# Exploring a minibinder's interface with PhoP

The target is PhoP, an OmpR-family response regulator from *Williamwhitmania taraxaci*.

Target sequence: MVNLAEIIFKRLTVSKSILVIDDSITNLVLLEAVMEEEGYKTILATGVTEGLKIMRSQMPALVLLDLLMPKNSGIDFLEAIANDKQIKDIPVFVITAAVQEEYQHKVIELGAKEFFTKPIDLKKLITRVKTII

Starting binder: SERYERHLIEYLRAVYRRLLREIRENLNGEEAEEALRIAQEPMQSDLIDVLRALGQRFGALRSYQEIADEYEEIDRKGPDLTDEEWEELIRRL

Predicted structure:
Amino acid sequence: MVNLAEIIFKRLTVSKSILVIDDSITNLVLLEAVMEEEGYKTILATGVTEGLKIMRSQMPALVLLDLLMPKNSGIDFLEAIANDKQIKDIPVFVITAAVQEEYQHKVIELGAKEFFTKPIDLKKLITRVKTII
Amino acid sequence: SERYERHLIEYLRAVYRRLLREIRENLNGEEAEEALRIAQEPMQSDLIDVLRALGQRFGALRSYQEIADEYEEIDRKGPDLTDEEWEELIRRL
Repeated sequence: MVNLAEIIFKRLTVSKSILVIDDSITNLVLLEAVMEEEGYKTILATGVTEGLKIMRSQMPALVLLDLLMPKNSGIDFLEAIANDKQIKDIPVFVITAAVQEEYQHKVIELGAKEFFTKPIDLKKLITRVKTII
Repeated sequence: SERYERHLIEYLRAVYRRLLREIRENLNGEEAEEALRIAQEPMQSDLIDVLRALGQRFGALRSYQEIADEYEEIDRKGPDLTDEEWEELIRRL
């Protein structure tokens, strides 16, 4: 028989959520599985419009963002976050295949907390996630 | 279709959850790091080829050759699979 203290403890230890934004389903589910193994809940979005909606409604603890999505620039997403006082303080990790220094500079200028290139060093990503949230 | 995509997402979730668990439980050190690197290759490659490579390179992941064959079949006839057939495929993972 489950006692009341156990029920309350489970409710009080609800996992922090991580929003993953990427237009590739395989990327989304890989990162979901990685973060779930570390005890985090994930929310998946395939585009920046959906991502912004989720940020405002669910206030995730962290966003993992694929910068170079075909339909929307990750730069536009970072600008939208920076201009929205409700969500501007949610940390964003940018993940991208683009390695050029000017993209990294721009991304950090726009408020990204960290920048990761593909293929992702998953141990480093997990370490940084645990440090920030 | 929306129904097909929903089922495919759940199937892929089951595959990746199983894969990460089996990497953690059966591989260590450099082997686990290499397997995780290969698992990210669908960002740039065919998932079928990635699953086969995992099964060929690591004895503990040999079942991924069979999962690759299963996914290839899903890719061909997934829109025609019933909800019961999808549930069975996911359950077996």

All structures here are computer models, and the binding outcomes drawn from them are predictions, not measurements.

## The binder's first helix and its surroundings

Problem: What happens when the binder has valine in place of Ile9 and glutamate in place of Tyr16?

Solution: This mutant is predicted to bind far worse. Originally, Ile9 touches target Ile25, and Tyr16 covers target Val29 and Leu30. The mutant cannot be placed reliably, perhaps because a charge suits that greasy patch poorly.

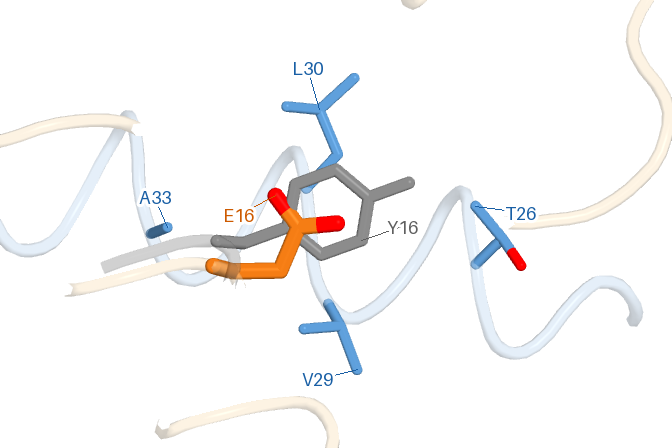
Glutamate (orange) in place of Tyr16 (gray), with target Thr26, Val29, Leu30 and Ala33 in blue. The close-ups each come from a single predicted structure, whose polar contacts are dashed; the discussion ignores those that don't recur across predictions.

Problem: What about tyrosine in place of His7 and phenylalanine in place of Tyr64?

Solution: The pair is predicted to be tolerated, leaving binding about the same. Neither position holds a target contact before or after, and the starting design remains the running best.

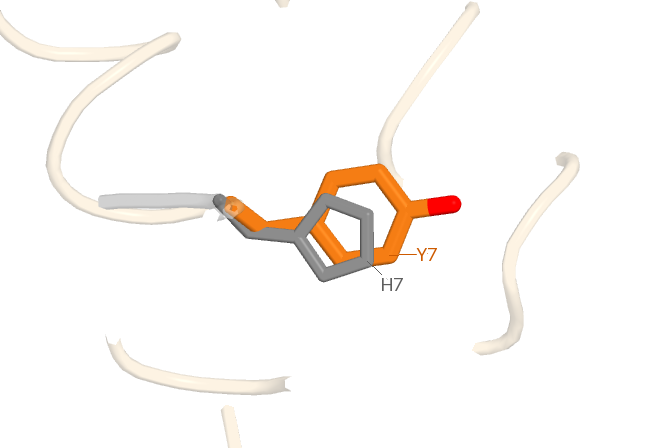
Tyrosine in place of His7, with no target residue nearby.

Problem: How does the binder fare with proline in place of Tyr16 and glutamine in place of Arg24?

Solution: Predicted binding is severely impaired, and no dependable complex emerges. Proline may distort the helix, while neutral glutamine cannot reproduce Arg24's salt bridge to target Glu37.

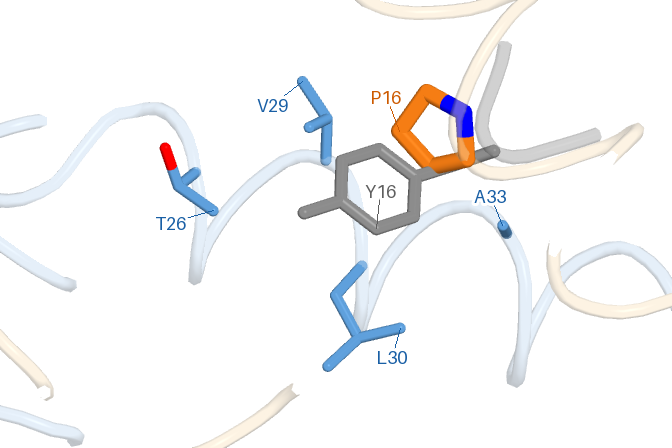
Proline in place of Tyr16, near target Val29 and Leu30.

Problem: What follows from glutamate in place of Tyr16 and aspartate in place of Glu33?

Solution: The mutant is predicted to bind worse. Glu16 still meets target Val29 and Leu30, and Asp33 preserves the salt bridge to target Lys123, though Ile9 leaves target Ile25. A carboxylate probably makes a poorer partner for that hydrophobic surface than a ring.

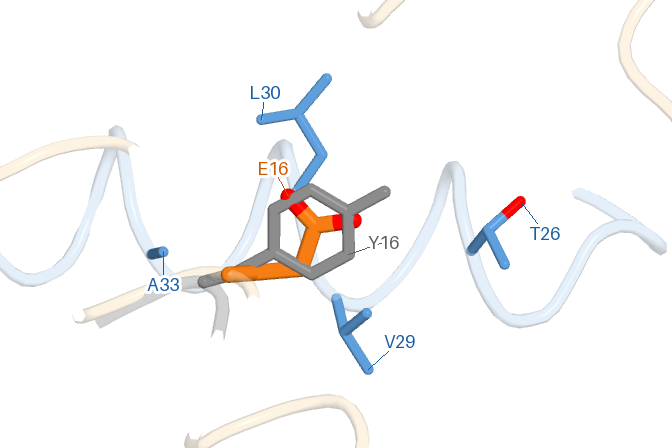
Glutamate in place of Tyr16, beside target Val29 and Leu30.

Problem: And histidine in place of Tyr16, with tryptophan in place of Gln44?

Solution: Together they are predicted to impair binding. Trp44 gains contact with target Asn27 and Lys118, but Gln40 loses target Leu30. His16 keeps tyrosine's partners, although its smaller, polar ring may cover them less well.

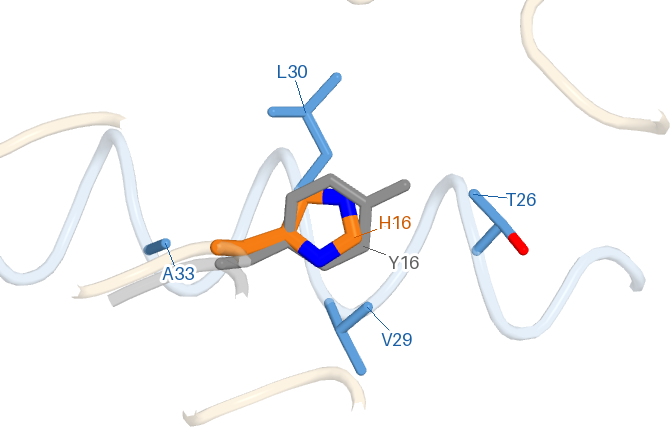
Histidine in place of Tyr16, beside target Val29 and Leu30.

Problem: What comes of asparagine in place of Arg13 and alanine in place of Leu36?

Solution: Worse binding is predicted. Arg13's salt bridge to target Glu32 and contact with target Val29 give way to hydrogen bonds with target Glu32 and Glu36. Alanine no longer reaches target Leu122, so either shortening could contribute.

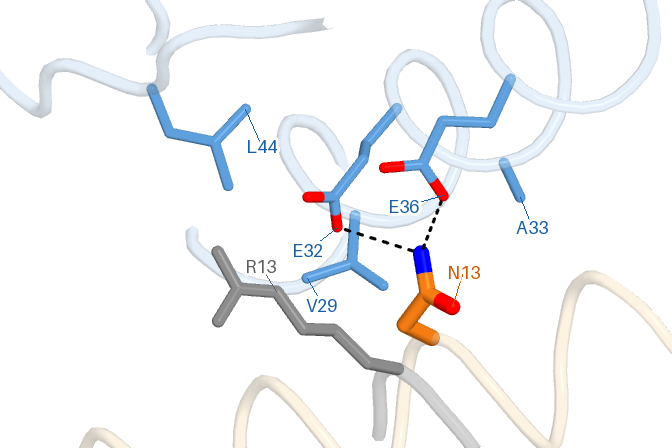
Asparagine in place of Arg13, near target Val29, Glu32 and Glu36.

Problem: How do asparagine in place of Leu12 and isoleucine in place of Arg24 perform?

Solution: They are predicted to be highly damaging. Leu12 only grazes target Ile25, Thr26 and Val29, while Arg24 pairs with target Glu37. Removing that charge may matter, but the mutant's placement is too uncertain to tell.

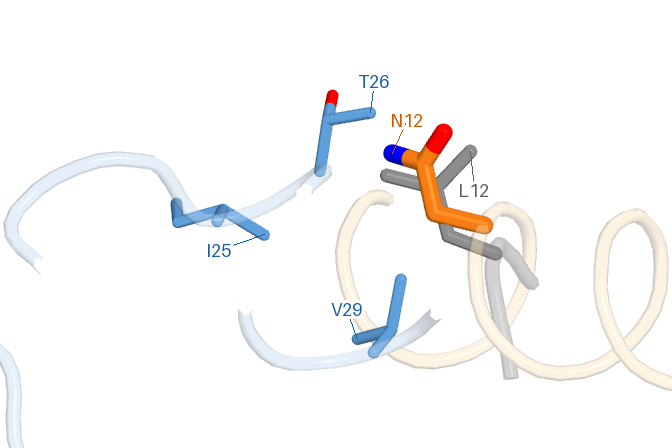
Asparagine in place of Leu12, near target Ile25, Thr26 and Val29.

## Where the first two helices meet the target

Problem: What is the effect of leucine in place of Ala39 and methionine in place of Glu41?

Solution: The mutant is predicted to bind better and becomes the running best. Leu39 rests against target Leu30, which alanine hardly reaches, plausibly filling a hydrophobic gap. Met41 has no lasting target contact, though its contribution cannot be separated. Elsewhere, Glu5 replaces Ile9 against target Ile25, and Tyr16 gains a hydrogen bond to the backbone of target Thr26.

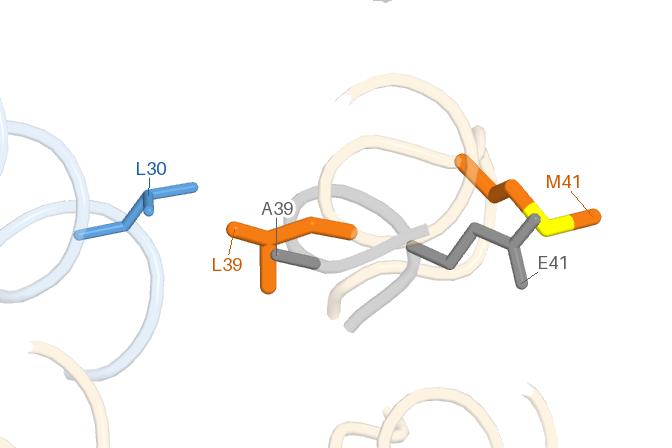
Leucine in place of Ala39 and methionine in place of Glu41, with target Leu30.

Problem: What do tryptophan in place of Leu20 and valine in place of Gln40 do?

Solution: They are predicted to impair binding greatly. Leu20 sits on target Ala33 and Val34, whereas the bulkier tryptophan loses the former and reaches target Glu37, Leu122 and Ile126. Valine retains Gln40's packing but loses its hydrogen bond to the backbone of target Ile120.

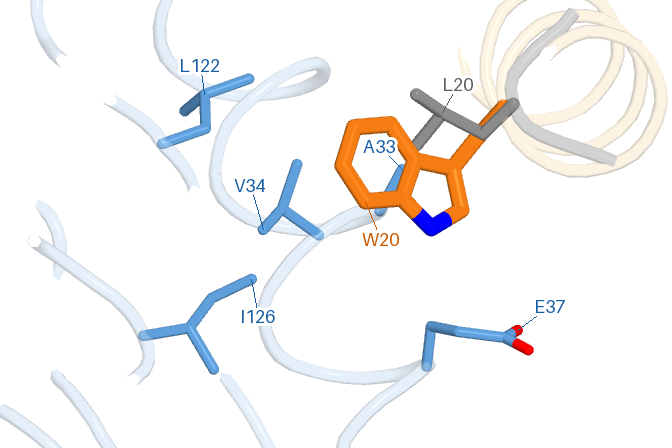
Tryptophan in place of Leu20, among target Ala33, Val34, Glu37, Leu122 and Ile126.

Problem: What about isoleucine in place of Glu5 and tyrosine in place of Leu12?

Solution: This pair is predicted to be damaging. Tyr12 adds contact with target Ile25, but Ile5 only brushes it, and Tyr16 and Leu47 lose their links to target Thr26. The larger ring may disturb its neighbors.

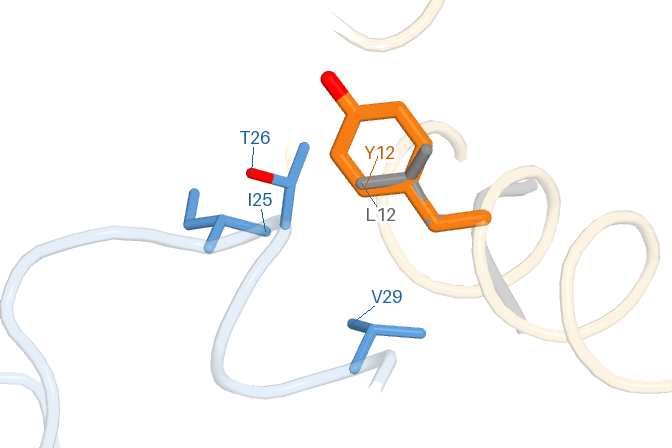
Tyrosine in place of Leu12, beside target Ile25, Thr26 and Val29.

Problem: What happens with methionine in place of Leu61 and isoleucine in place of Leu89?

Solution: The mutant is predicted to bind worse. Neither position engages the target directly. Glu5's contact with target Ile25 and Tyr16's hydrogen bond both disappear, for no evident reason.

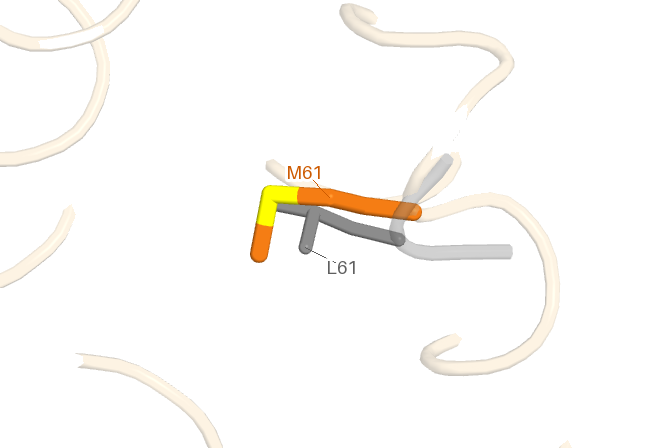
Methionine in place of Leu61, with no target residue nearby.

Problem: How do methionine in place of Glu5 and tyrosine in place of Leu20 fare?

Solution: Predicted binding is impaired. Met5 lets go of target Ile25, and Tyr20 loses target Ala33 while hydrogen bonding to target Glu38. As with tryptophan, a ring may fit here less well than leucine.

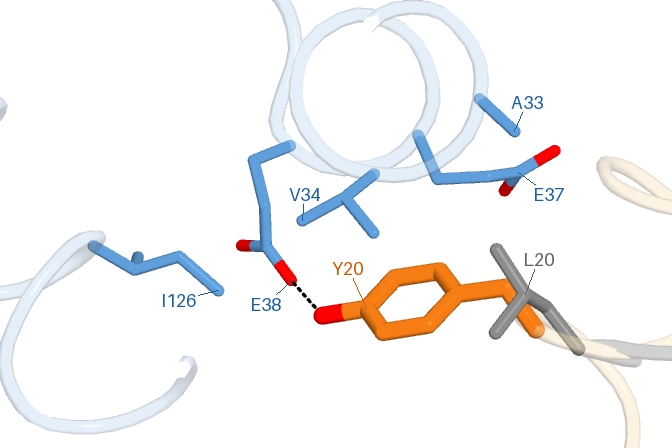
Tyrosine in place of Leu20, near target Ala33, Val34, Glu37 and Glu38.

Problem: What if tyrosine in place of Leu12 accompanies phenylalanine in place of Leu39?

Solution: Much worse binding is predicted. Phe39 still touches target Leu30, but position 12 trades target Thr26 for Ile25, and Tyr16's hydrogen bond is lost. The added rings may crowd this surface.

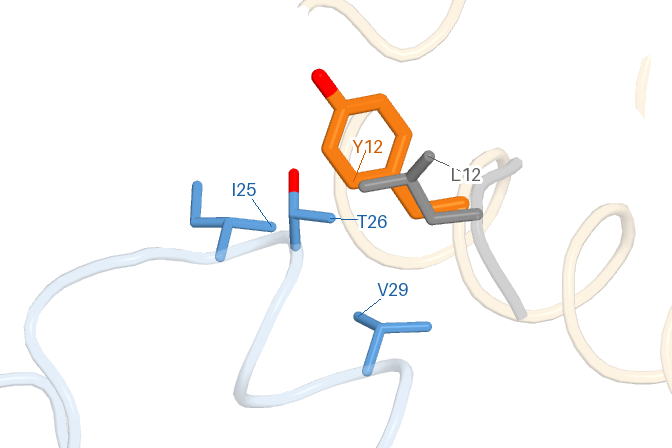
Tyrosine in place of Leu12, with target Ile25, Thr26 and Val29.

Problem: And threonine in place of Tyr16, with isoleucine in place of Gln40?

Solution: These mutations are predicted to be very damaging. Thr16 loses target Leu30, Ile40 loses target Pro119, and both positions give up hydrogen bonds to the target backbone. Shorter, branched side chains seem to lack the reach.

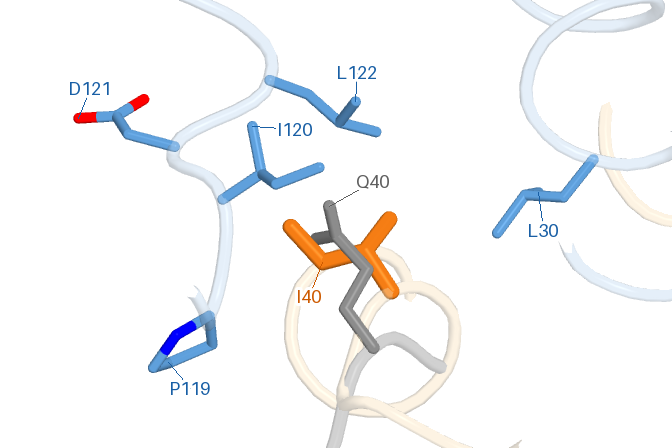
Isoleucine in place of Gln40, near target Pro119, Ile120 and Leu122.

## The rim of the interface and beyond

Problem: What results from lysine in place of Ala53 and glutamate in place of Arg62?

Solution: The mutant is predicted to bind worse. Neither site has a steady partner on the target, and the unchanged contacts offer no explanation.

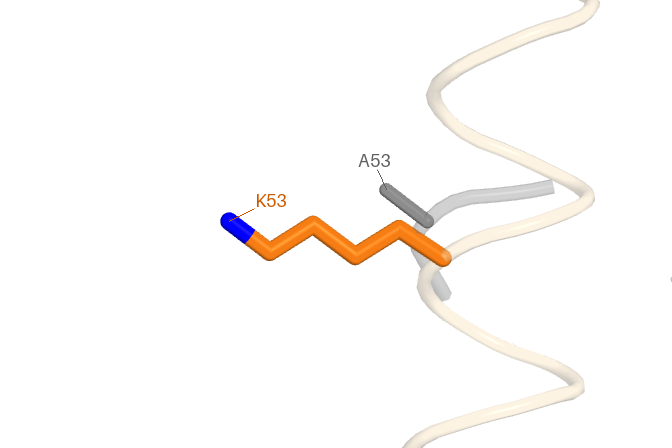
Lysine in place of Ala53, with no target residue nearby.

Problem: How about tryptophan in place of Glu33 and tyrosine in place of Leu39?

Solution: They are predicted to impair binding sharply. Trp33 lies against target Leu122, Lys123 and Ile126 but forfeits the salt bridge to that lysine. Tyr39 loses target Leu30, and the new packing apparently cannot offset these losses.

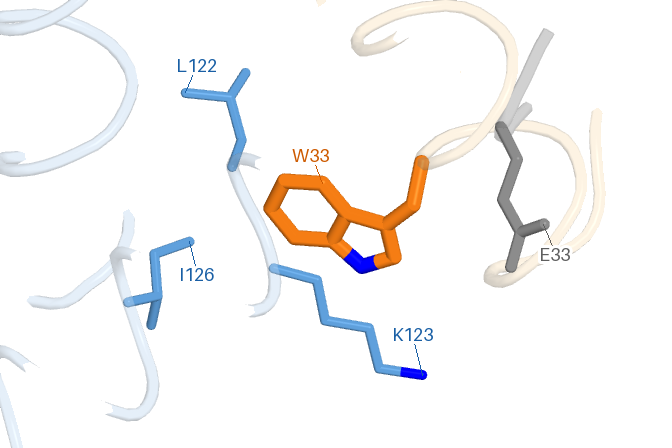
Tryptophan in place of Glu33, beside target Leu122, Lys123 and Ile126.

Problem: What comes of arginine in place of Glu5 and glycine in place of Gln44?

Solution: The pair is predicted to be advantageous, and both mutations join the running best. Arg5 keeps the contact with target Ile25, glycine drops a glancing one with target Lys118, and Gln40 gains packing and a backbone hydrogen bond at target Asp121. The benefit may come from a small shift in how the binder sits.

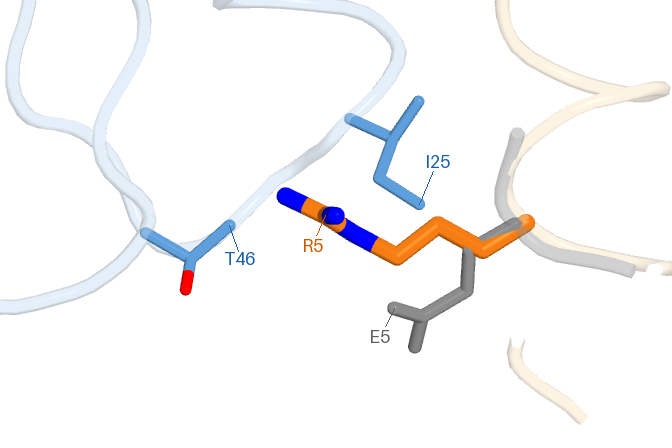
Arginine in place of Glu5, near target Ile25 and Thr46.

## The patch around target Val29 and Leu30

Problem: What do phenylalanine in place of Tyr16 and serine in place of Pro42 do?

Solution: They are predicted to improve binding, and both are carried forward. Phe16 still covers target Val29 and Leu30, while Met41 gains target Pro119 and Met43 gains target Asn27 and Leu30. Hydrogen bonds to the backbone of target Thr26, Ile120 and Asp121 are lost. Removing proline may let the second helix settle closer, though neither mutation is tested alone.

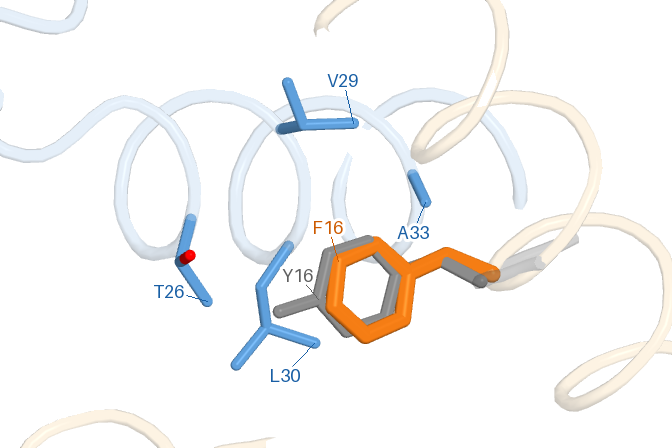
Phenylalanine in place of Tyr16, beside target Thr26, Val29 and Leu30.

Problem: What happens with isoleucine in place of Phe16 and aspartate in place of Arg24?

Solution: This mutant is predicted to bind worse. Ile16 still touches target Val29 and Leu30, but Asp24 loses the salt bridge to target Glu37 and may be repelled by it. Leu20 also slips off target Val34.

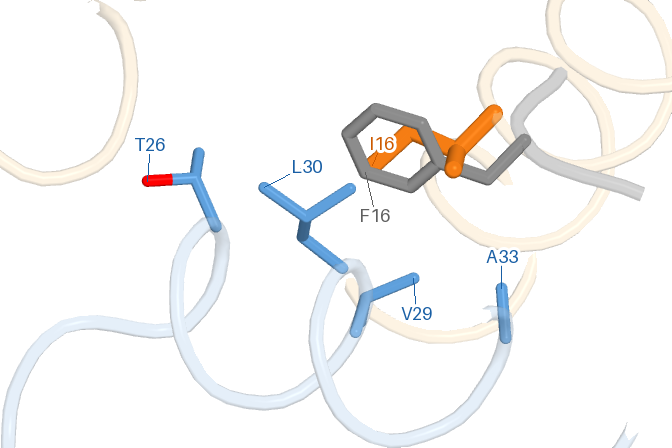
Isoleucine in place of Phe16, beside target Val29 and Leu30.

## The whole interface

The best design overall has arginine in place of Glu5, phenylalanine in place of Tyr16, leucine in place of Ala39, methionine in place of Glu41, serine in place of Pro42 and glycine in place of Gln44. It is confidently modeled and predicted to bind far better than the start.

Final binder: SERYRRHLIEYLRAVFRRLLREIRENLNGEEAEEALRILQMSMGSDLIDVLRALGQRFGALRSYQEIADEYEEIDRKGPDLTDEEWEELIRRL

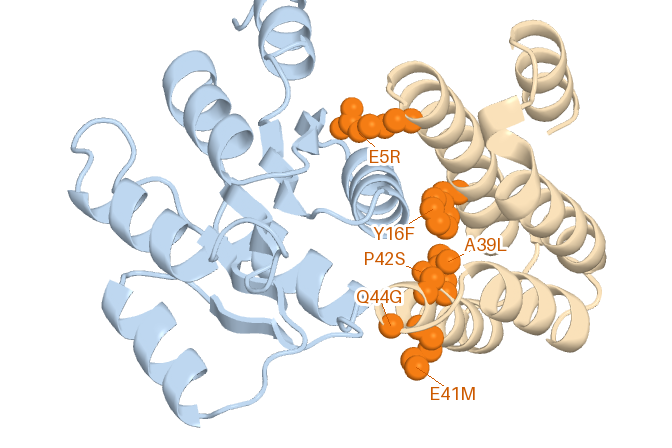
The final complex, with the target pale blue, the binder pale orange and side chains that differ from the start as orange spheres.

Because the mutations come in pairs, preferences at single positions are inferences. The predictions favor a hydrophobic center on the binder: phenylalanine or tyrosine at 16 over target Val29 and Leu30, flanked by leucines at 12, 20 and 39 and extended by Met41 and Met43. At 40 they favor glutamine, which can both pack and hydrogen bond to the target backbone. Around this center they favor complementary charges, with binder Arg13, Arg17 and Arg24 facing target Glu32, Glu36 and Glu37, and binder Glu33 facing target Lys123.

They argue against charged or smaller side chains and proline at 16, aromatic rings at 12, 20 and 39, and giving up the salt bridges or Gln40's amide for more hydrophobic side chains.